The binder covered a patch on a lipoyl-binding domain-containing protein from a Planctomycetaceae bacterium. An exposed strand with nonpolar side chains ran through this surface, flanked by loops carrying a mix of polar and nonpolar residues.

Target sequence: MMTPIVLPNLGAQEHQIRLVQWLVDTGDRVLEGDRVAEVLVGGVLFHVAAPAEGVVQRTIESEGTPLDSHVQLGFIESESR

Starting binder: MTIRFKLSDRALVKITEEDGVITFRAAVKINGVVYYLSSRSTSPDREYNRRKLERFLRIIRSLLAQN

Backbone model:
């Protein structure tokens, strides 16, 4: 089971959106609600929470990377049993 | 000093002031996912801090409107 880690719809925003840092590494186990990434939106820090329990897979790795609205940062891999 | 209020059923805001630092925090729920927002100021300028809060709230309201 794979659950995507996504940014919400930011619309036609003029805000600079940047990945500041991941708070977890690929392979780390997280619980639903754990903070996994820090993103900067127009001078405001966003902390993205894990949408499910499981193992994190980071897709966007580079800190400071400019991001688009709706971008997927990574995903949570959960047991299907 | 701590102030808490709801912007909507999906957004809670908390403002704290401690040792000259003002911190603006929010939790916003969109499609079952919670996003945490924060901003802070160490400025003593009241007008600057008011404008910073207004920008913080504007971002939250924009998120709620778009989602």
């Amino acid at each position: 089971m794979m659950t995507p880690i996504v940014l919400p719809n930011l619309g036609a925003q003029e805000h600079q959106i940047r990945l500041v840092q991941w708070l977890v590494d690929t392979g780390d186990r997280v619980l639903e609600g754990d903070r996994v990434a820090e993103v900067l939106v127009g001078g405001v820090l966003f902390h993205v929470a894990a949408p499910a329990e499981g193992v994190v897979q980071r897709t966007i790795e580079s800190e400071g990377t400019p991001l688009d609205s709706h971008v997927q940062l990574g995903f949570i891999e959960s047991e299907s049993r | 000093m701590t102030i808490r209020f709801k912007l909507s059923d999906r957004a809670l805001v908390k403002i704290t002031e401690e040792d000259g630092v003002i911190t603006f925090r929010a939790a916003v729920k969109i499609n079952g996912v919670v996003y945490y927002l924060s901003s802070r100021s160490t400025s003593p300028d009241r007008e600057y801090n008011r404008r910073k809060l207004e920008r913080f709230l504007r971002i939250i309201r924009s998120l709620l409107a778009q989602n």

All structures and binding outcomes here came from computation, with no experimental measurement behind them.

The binder's fourth strand paired with the target's strand, through backbone hydrogen bonds from Y36 to target H47 and from S38 to target L45. Binder Y35 and L37 lay against target F46, while the binder's helix stretched from target V44 to the loop around N9. Each mutant was compared with the reference, meaning the best design so far, which was initially the starting binder.

The first mutant, S to Q at position 38, was predicted to be tolerated, and the reference stayed. Glutamine kept serine's hydrogen bond to target L45. That bond belongs to the backbone, which probably explains why a longer side chain mattered little.

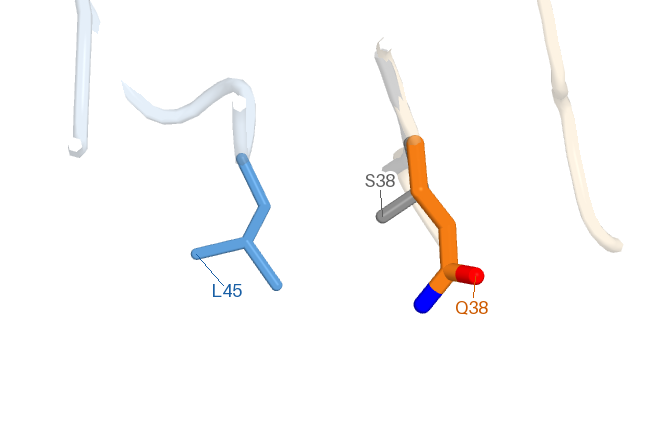
S to Q at position 38 beside target L45, with the old side chain gray, the new one orange and the target blue. Throughout, dashed lines are the polar contacts of just the one model drawn; some don't hold up in repeat predictions, and the text doesn't count them.

With I to V at position 59 and L to H at position 63, predicted binding was far weaker. In the binder's helix, I59 had touched target H15 and V44, and L63 had covered P8, L10 and F46. The mutant could not be placed reliably. Polar histidine may suit that greasy patch poorly, though the two replacements were not separated.

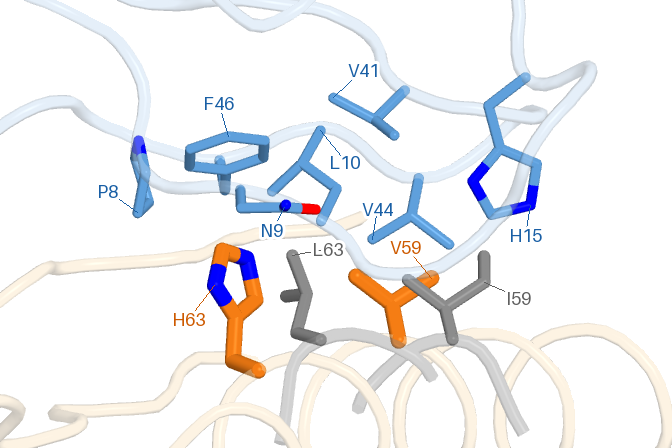
I to V at position 59 and L to H at position 63, with target P8, L10, H15, V44 and F46.

Q to E at position 66, near the end of the helix, left predicted affinity about the same and was not kept. Glutamate preserved the contacts with target N9 and G11 and added a hydrogen bond to N9. This polar edge seemed to accept a negative charge without rewarding it.

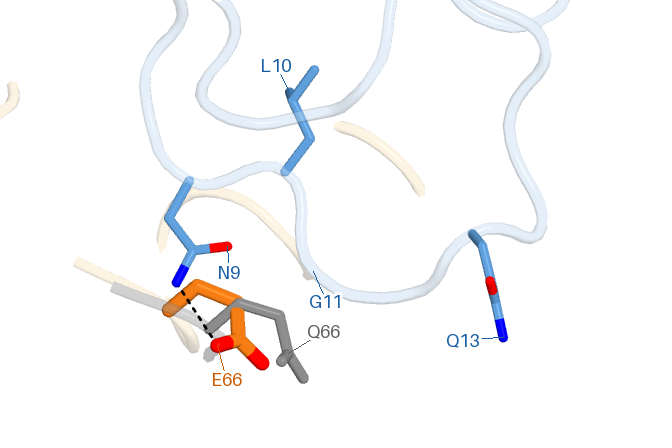
Q to E at position 66, near target N9 and G11.

Y to W at position 36 was computed to be neutral and was also set aside. Like tyrosine, tryptophan rested against target R35 and H47 and held the backbone bond to H47. The larger ring found no new partner.

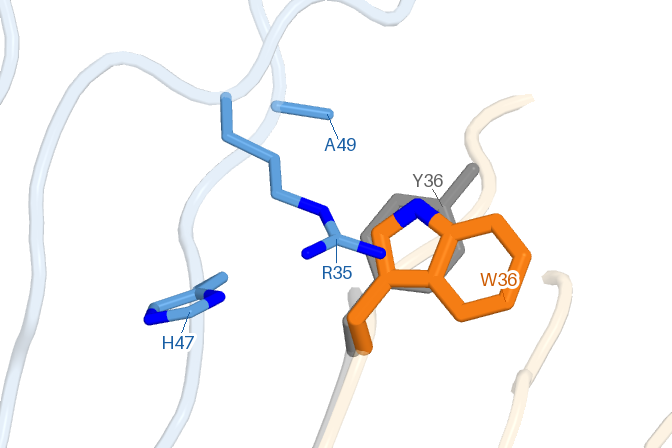
Y to W at position 36, beside target R35 and H47.

The next mutant combined L to F at position 37 with L to I at position 63 and performed like the reference in silico, without displacing it. Phenylalanine added target L10 to leucine's contacts with V44 and F46, whereas isoleucine gave up P8 and F46 and retained L10. Gains on the strand may have offset losses on the helix.

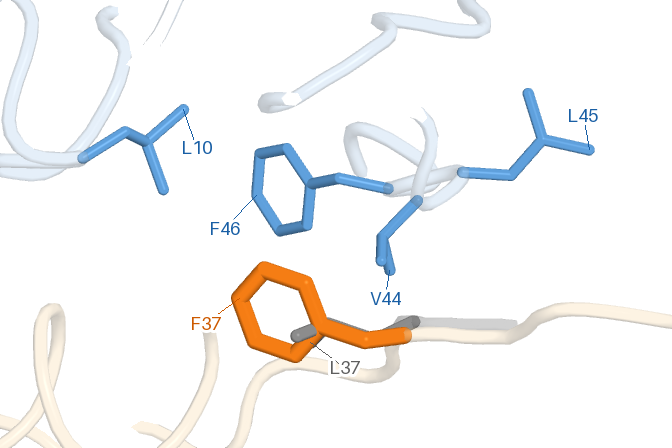
L to F at position 37, with target L10, V44 and F46.

Pairing L to F at position 37 with Q to E at position 66 was predicted to be damaging. No dependable binding arrangement emerged to compare with the old contacts at target V44, F46, N9 and G11. Both replacements had appeared in neutral mutants, so tolerance in one setting did not guarantee it in another.

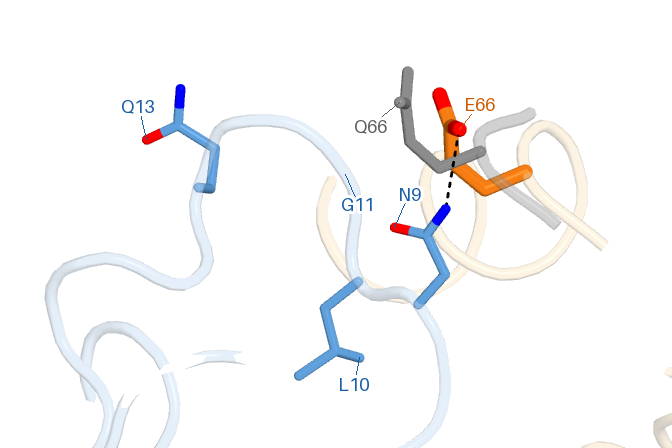
Q to E at position 66, alongside target N9, L10, G11 and Q13.

Y to D at position 36 made little difference to predicted binding and was not adopted. Aspartate traded the ring's contact with target R35 for a salt bridge and kept the backbone bond to H47. Binder R25 also came close to target R35, and repulsion between them may have cancelled any benefit.

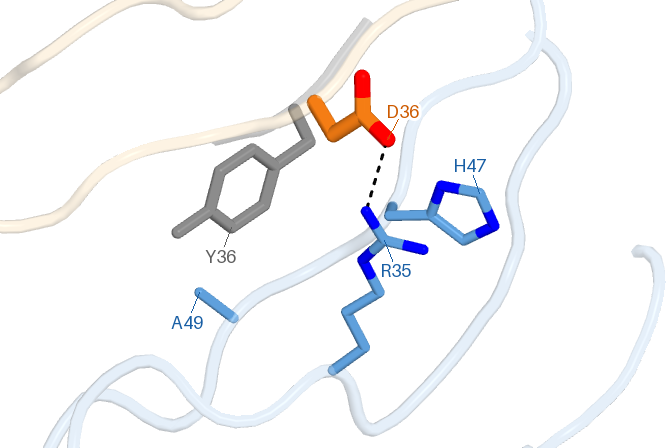
Y to D at position 36, next to target R35 and H47.

A mutant carrying Y to R at position 35 and Y to F at position 36 underperformed in silico. Its placement was uncertain, so any new contacts were unknown. Binder Y35 had lain on target P8 and F46, an awkward spot for a charge. Since position 36 had accepted both tryptophan and aspartate, arginine was the likelier cause.

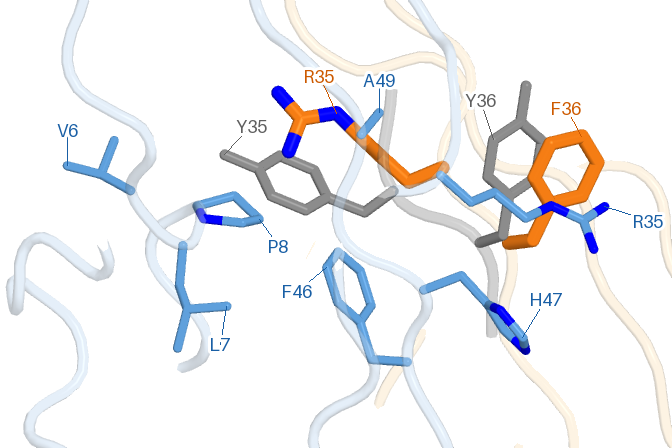
Y to R at position 35 and Y to F at position 36, with target P8, R35, F46 and H47.

Predicted affinity decreased with L to Q at position 37 and I to V at position 59. Both original side chains had touched target V44, and the modelled complex was now too uncertain to read. A polar amide facing target V44 and F46 could be costly, but its effect was not isolated.

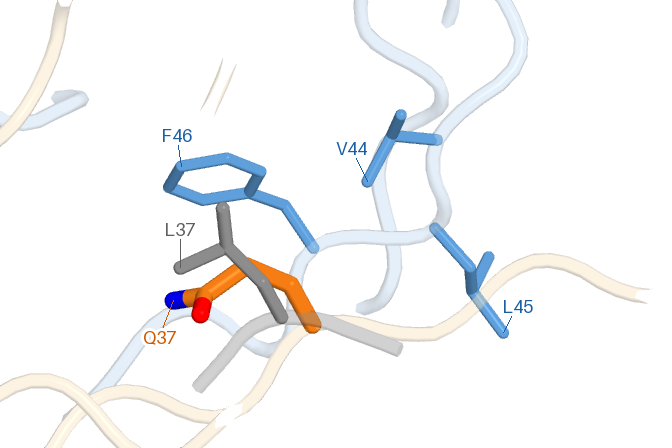
L to Q at position 37, near target V44, L45 and F46.

R to Q at position 55 together with I to V at position 59 was predicted to be advantageous, and this mutant became the reference. Arginine had made no lasting contact, whereas glutamine hydrogen-bonded to the backbone of target G42. Valine kept target H15 and V44 and added V41. Either helix replacement could have helped, and the result suggested that valine's partners had been the trouble in the earlier pairs.

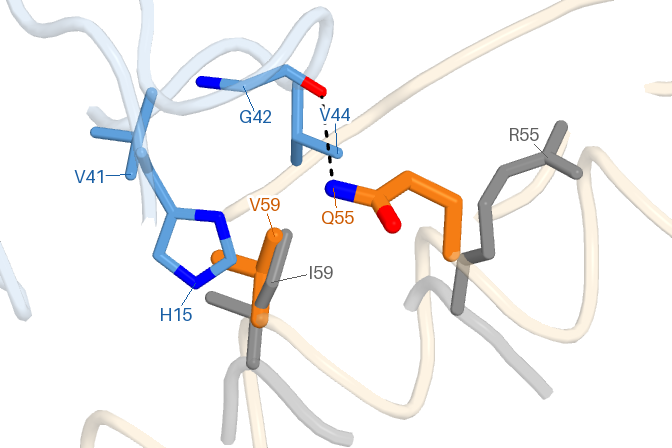
R to Q at position 55 and I to V at position 59, with target H15, V41, G42 and V44.

L to F at position 37 with F to W at position 56 was computed to be strongly unfavorable. Binder L37 and F56 had both leaned on target V44, and the mutant yielded no trustworthy complex. Enlarging both at once may have crowded the space between the binder's strand and helix.

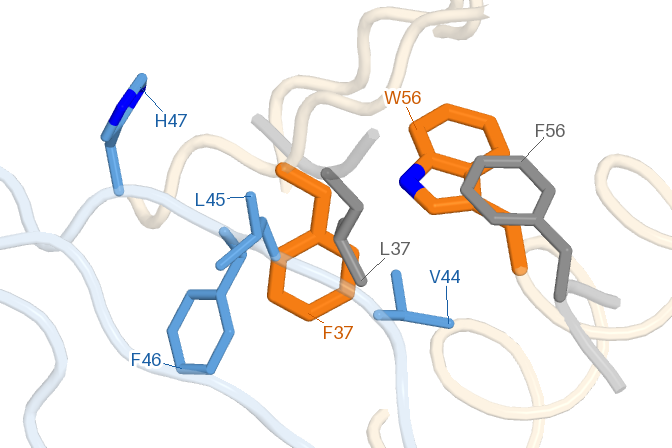
L to F at position 37 and F to W at position 56, around target V44 and F46.

V to L at position 33 increased predicted affinity and was carried into the reference. Valine, early in the pairing strand, had only grazed target A49, while leucine reached E32 and P51. The extra length probably let it cover more surface at the rim of the site.

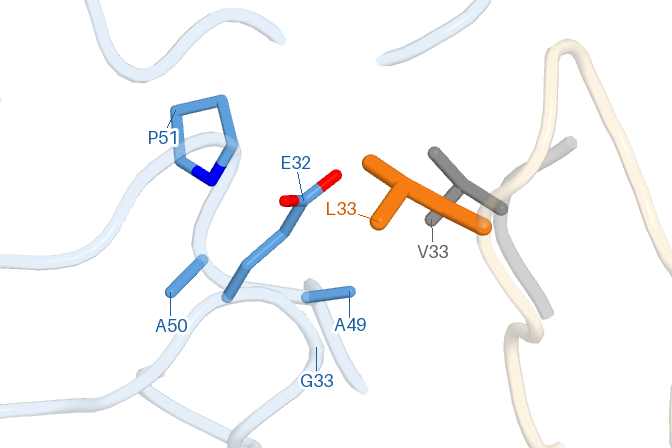
V to L at position 33, with target E32, A49 and P51.

Predicted binding was much weaker with L to Y at position 37 and Q to T at position 55. Tyrosine kept target F46 but lost V44, and the shorter threonine no longer hydrogen-bonded to G42. The binder also shifted, drawing its Y35 off target A49. The loss could not be assigned to either replacement alone.

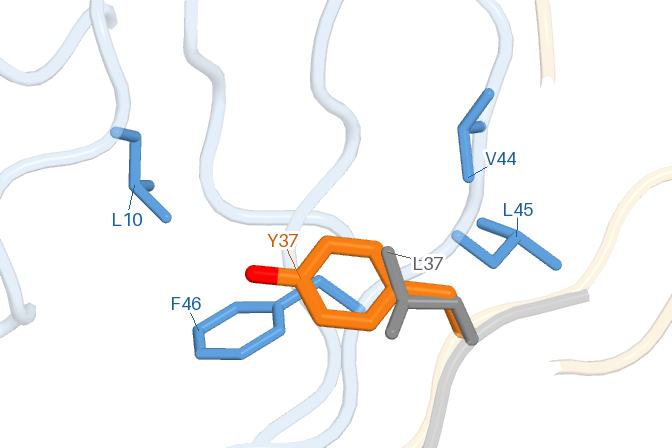
L to Y at position 37, near target L10, V44 and F46.

Y to W at position 35 was computed to be unfavorable. Tryptophan met the same target residues as the reference's tyrosine, namely P8, F46, V48 and A49, so the contacts did not explain the decline.

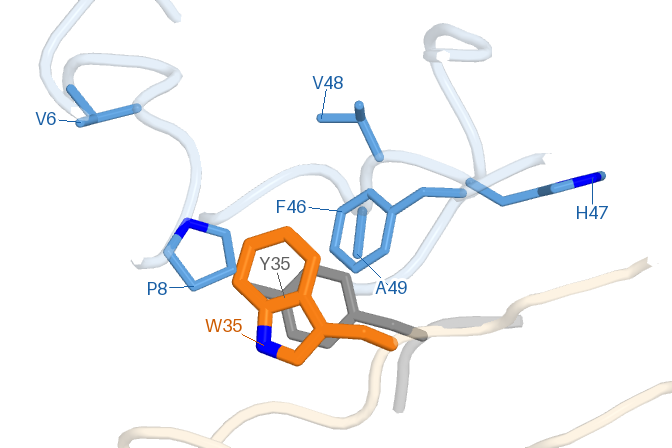
Y to W at position 35, among target P8, F46, V48 and A49.

Y to H at position 35 plus N to D at position 67 was predicted to be tolerated, leaving the reference in place. Histidine retained only target F46, and aspartate lost the terminal asparagine's hydrogen bond to the backbone of target N9. A new bond from binder S39 to the backbone of target G43 may have compensated.

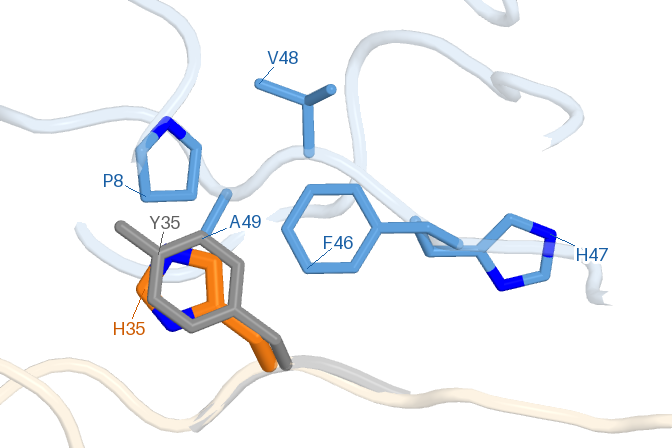
Y to H at position 35, with target P8, F46, V48 and A49.

The mutant with L to V at position 33 and Y to R at position 35 underperformed badly in silico. Valine lost target E32 and P51, undoing the earlier gain, and arginine touched only F46. Histidine had been tolerated with similarly sparse contact, so arginine's charge or flexibility may have added to the cost.

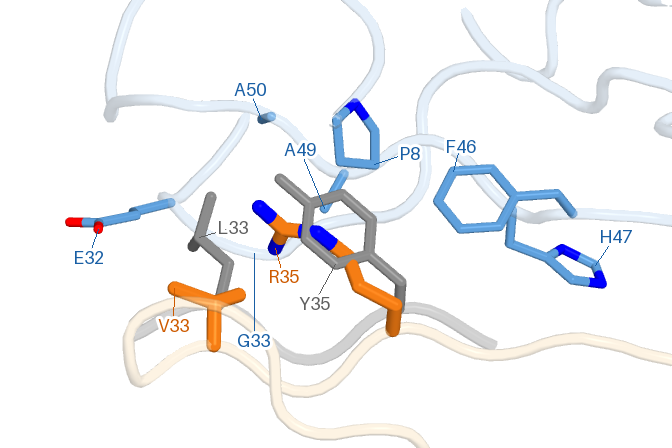
L to V at position 33 and Y to R at position 35, with target P8, E32, F46 and A49.

S to D at position 38 with L to N at position 63 lowered predicted affinity. Aspartate kept the backbone bond to target L45 and added a hydrogen bond to H47. Asparagine, however, left target P8 and F46 and touched L10 instead. Losing a hydrophobic side chain there plausibly outweighed the new bond, though neither replacement was tried alone.

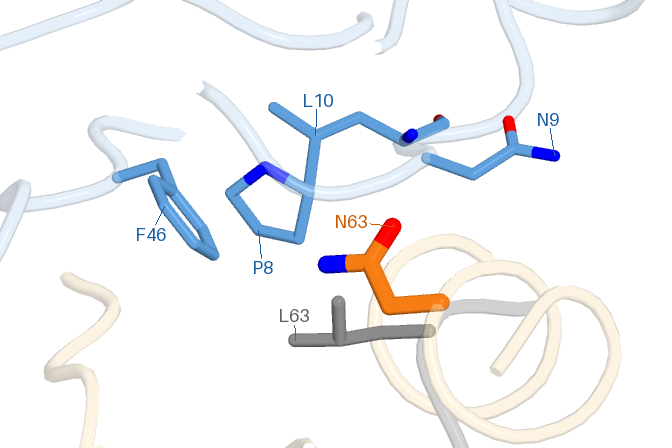
L to N at position 63, near target P8, L10 and F46.

With S to M at position 39 and Q to N at position 66, predicted binding was stronger, and both entered the reference. Methionine brushed target G43 and V44, where serine had brushed only G43. Glutamine had engaged target N9, while asparagine hydrogen-bonded to it through the backbone and also nestled against L10 and G11. A closer fit to this loop may have helped, but the pair shared the credit.

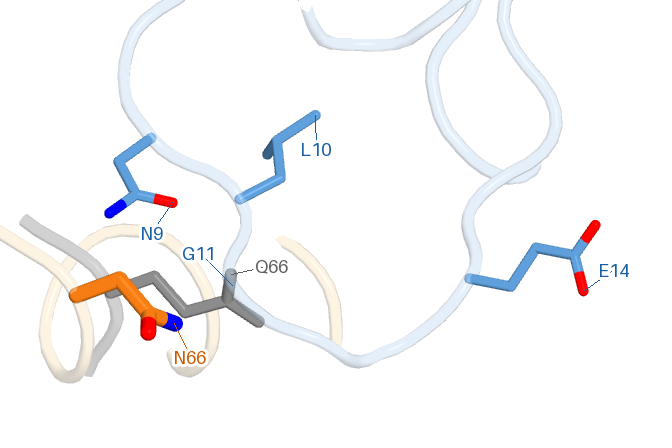
Q to N at position 66, beside target N9, L10 and G11.

V to F at position 59 with L to S at position 63 was predicted to be severely damaging. Phenylalanine added target L10 to valine's contacts with V41 and V44. Serine hydrogen-bonded to the backbone of L10 but abandoned P8 and F46. As in the other mutants with a polar residue at position 63, poorer nonpolar cover was a likely cause, although phenylalanine's bulk may have contributed.

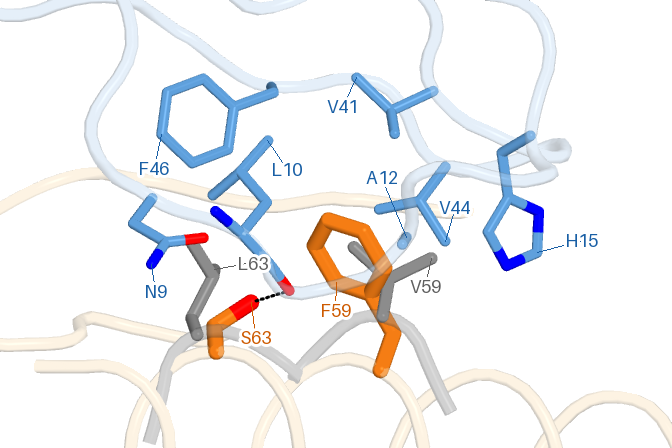
V to F at position 59 and L to S at position 63, with target L10, V41, V44 and F46.

The best design overall carried V to L at position 33, S to M at position 39, R to Q at position 55, I to V at position 59 and Q to N at position 66. Its predicted binding was far stronger than the starting binder's, and its interface was modelled with confidence.

Final binder: MTIRFKLSDRALVKITEEDGVITFRAAVKINGLVYYLSMRSTSPDREYNRRKLEQFLRVIRSLLANN

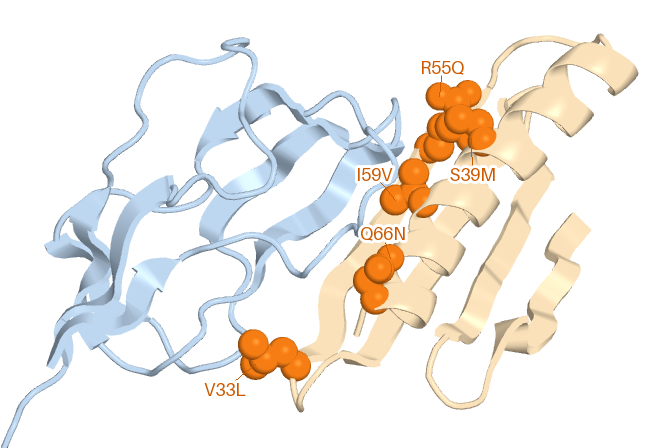
The final complex, with the target pale blue, the binder pale orange and side chains that differ from the start as orange spheres.

For this target, the predictions favored a strand that paired with target L45 and H47 through binder positions 38 and 36, where the side chains could vary. They favored nonpolar cover over target P8, L10, V44 and F46, supplied by binder Y35, L37, F56, V59 and L63. At the rim, they preferred leucine to valine at position 33, and supported glutamine at 55 bonding to target G42 and asparagine at 66 against the target's N9 loop, though those two were never tested singly.

The predictions argued against tryptophan at position 35 and, from combined replacements only, against arginine there, polar residues at 63, and glutamine or tyrosine at 37. Phenylalanine at 37 was risky, being tolerated in just one setting. An added hydrogen bond or salt bridge did not by itself ensure better predicted binding.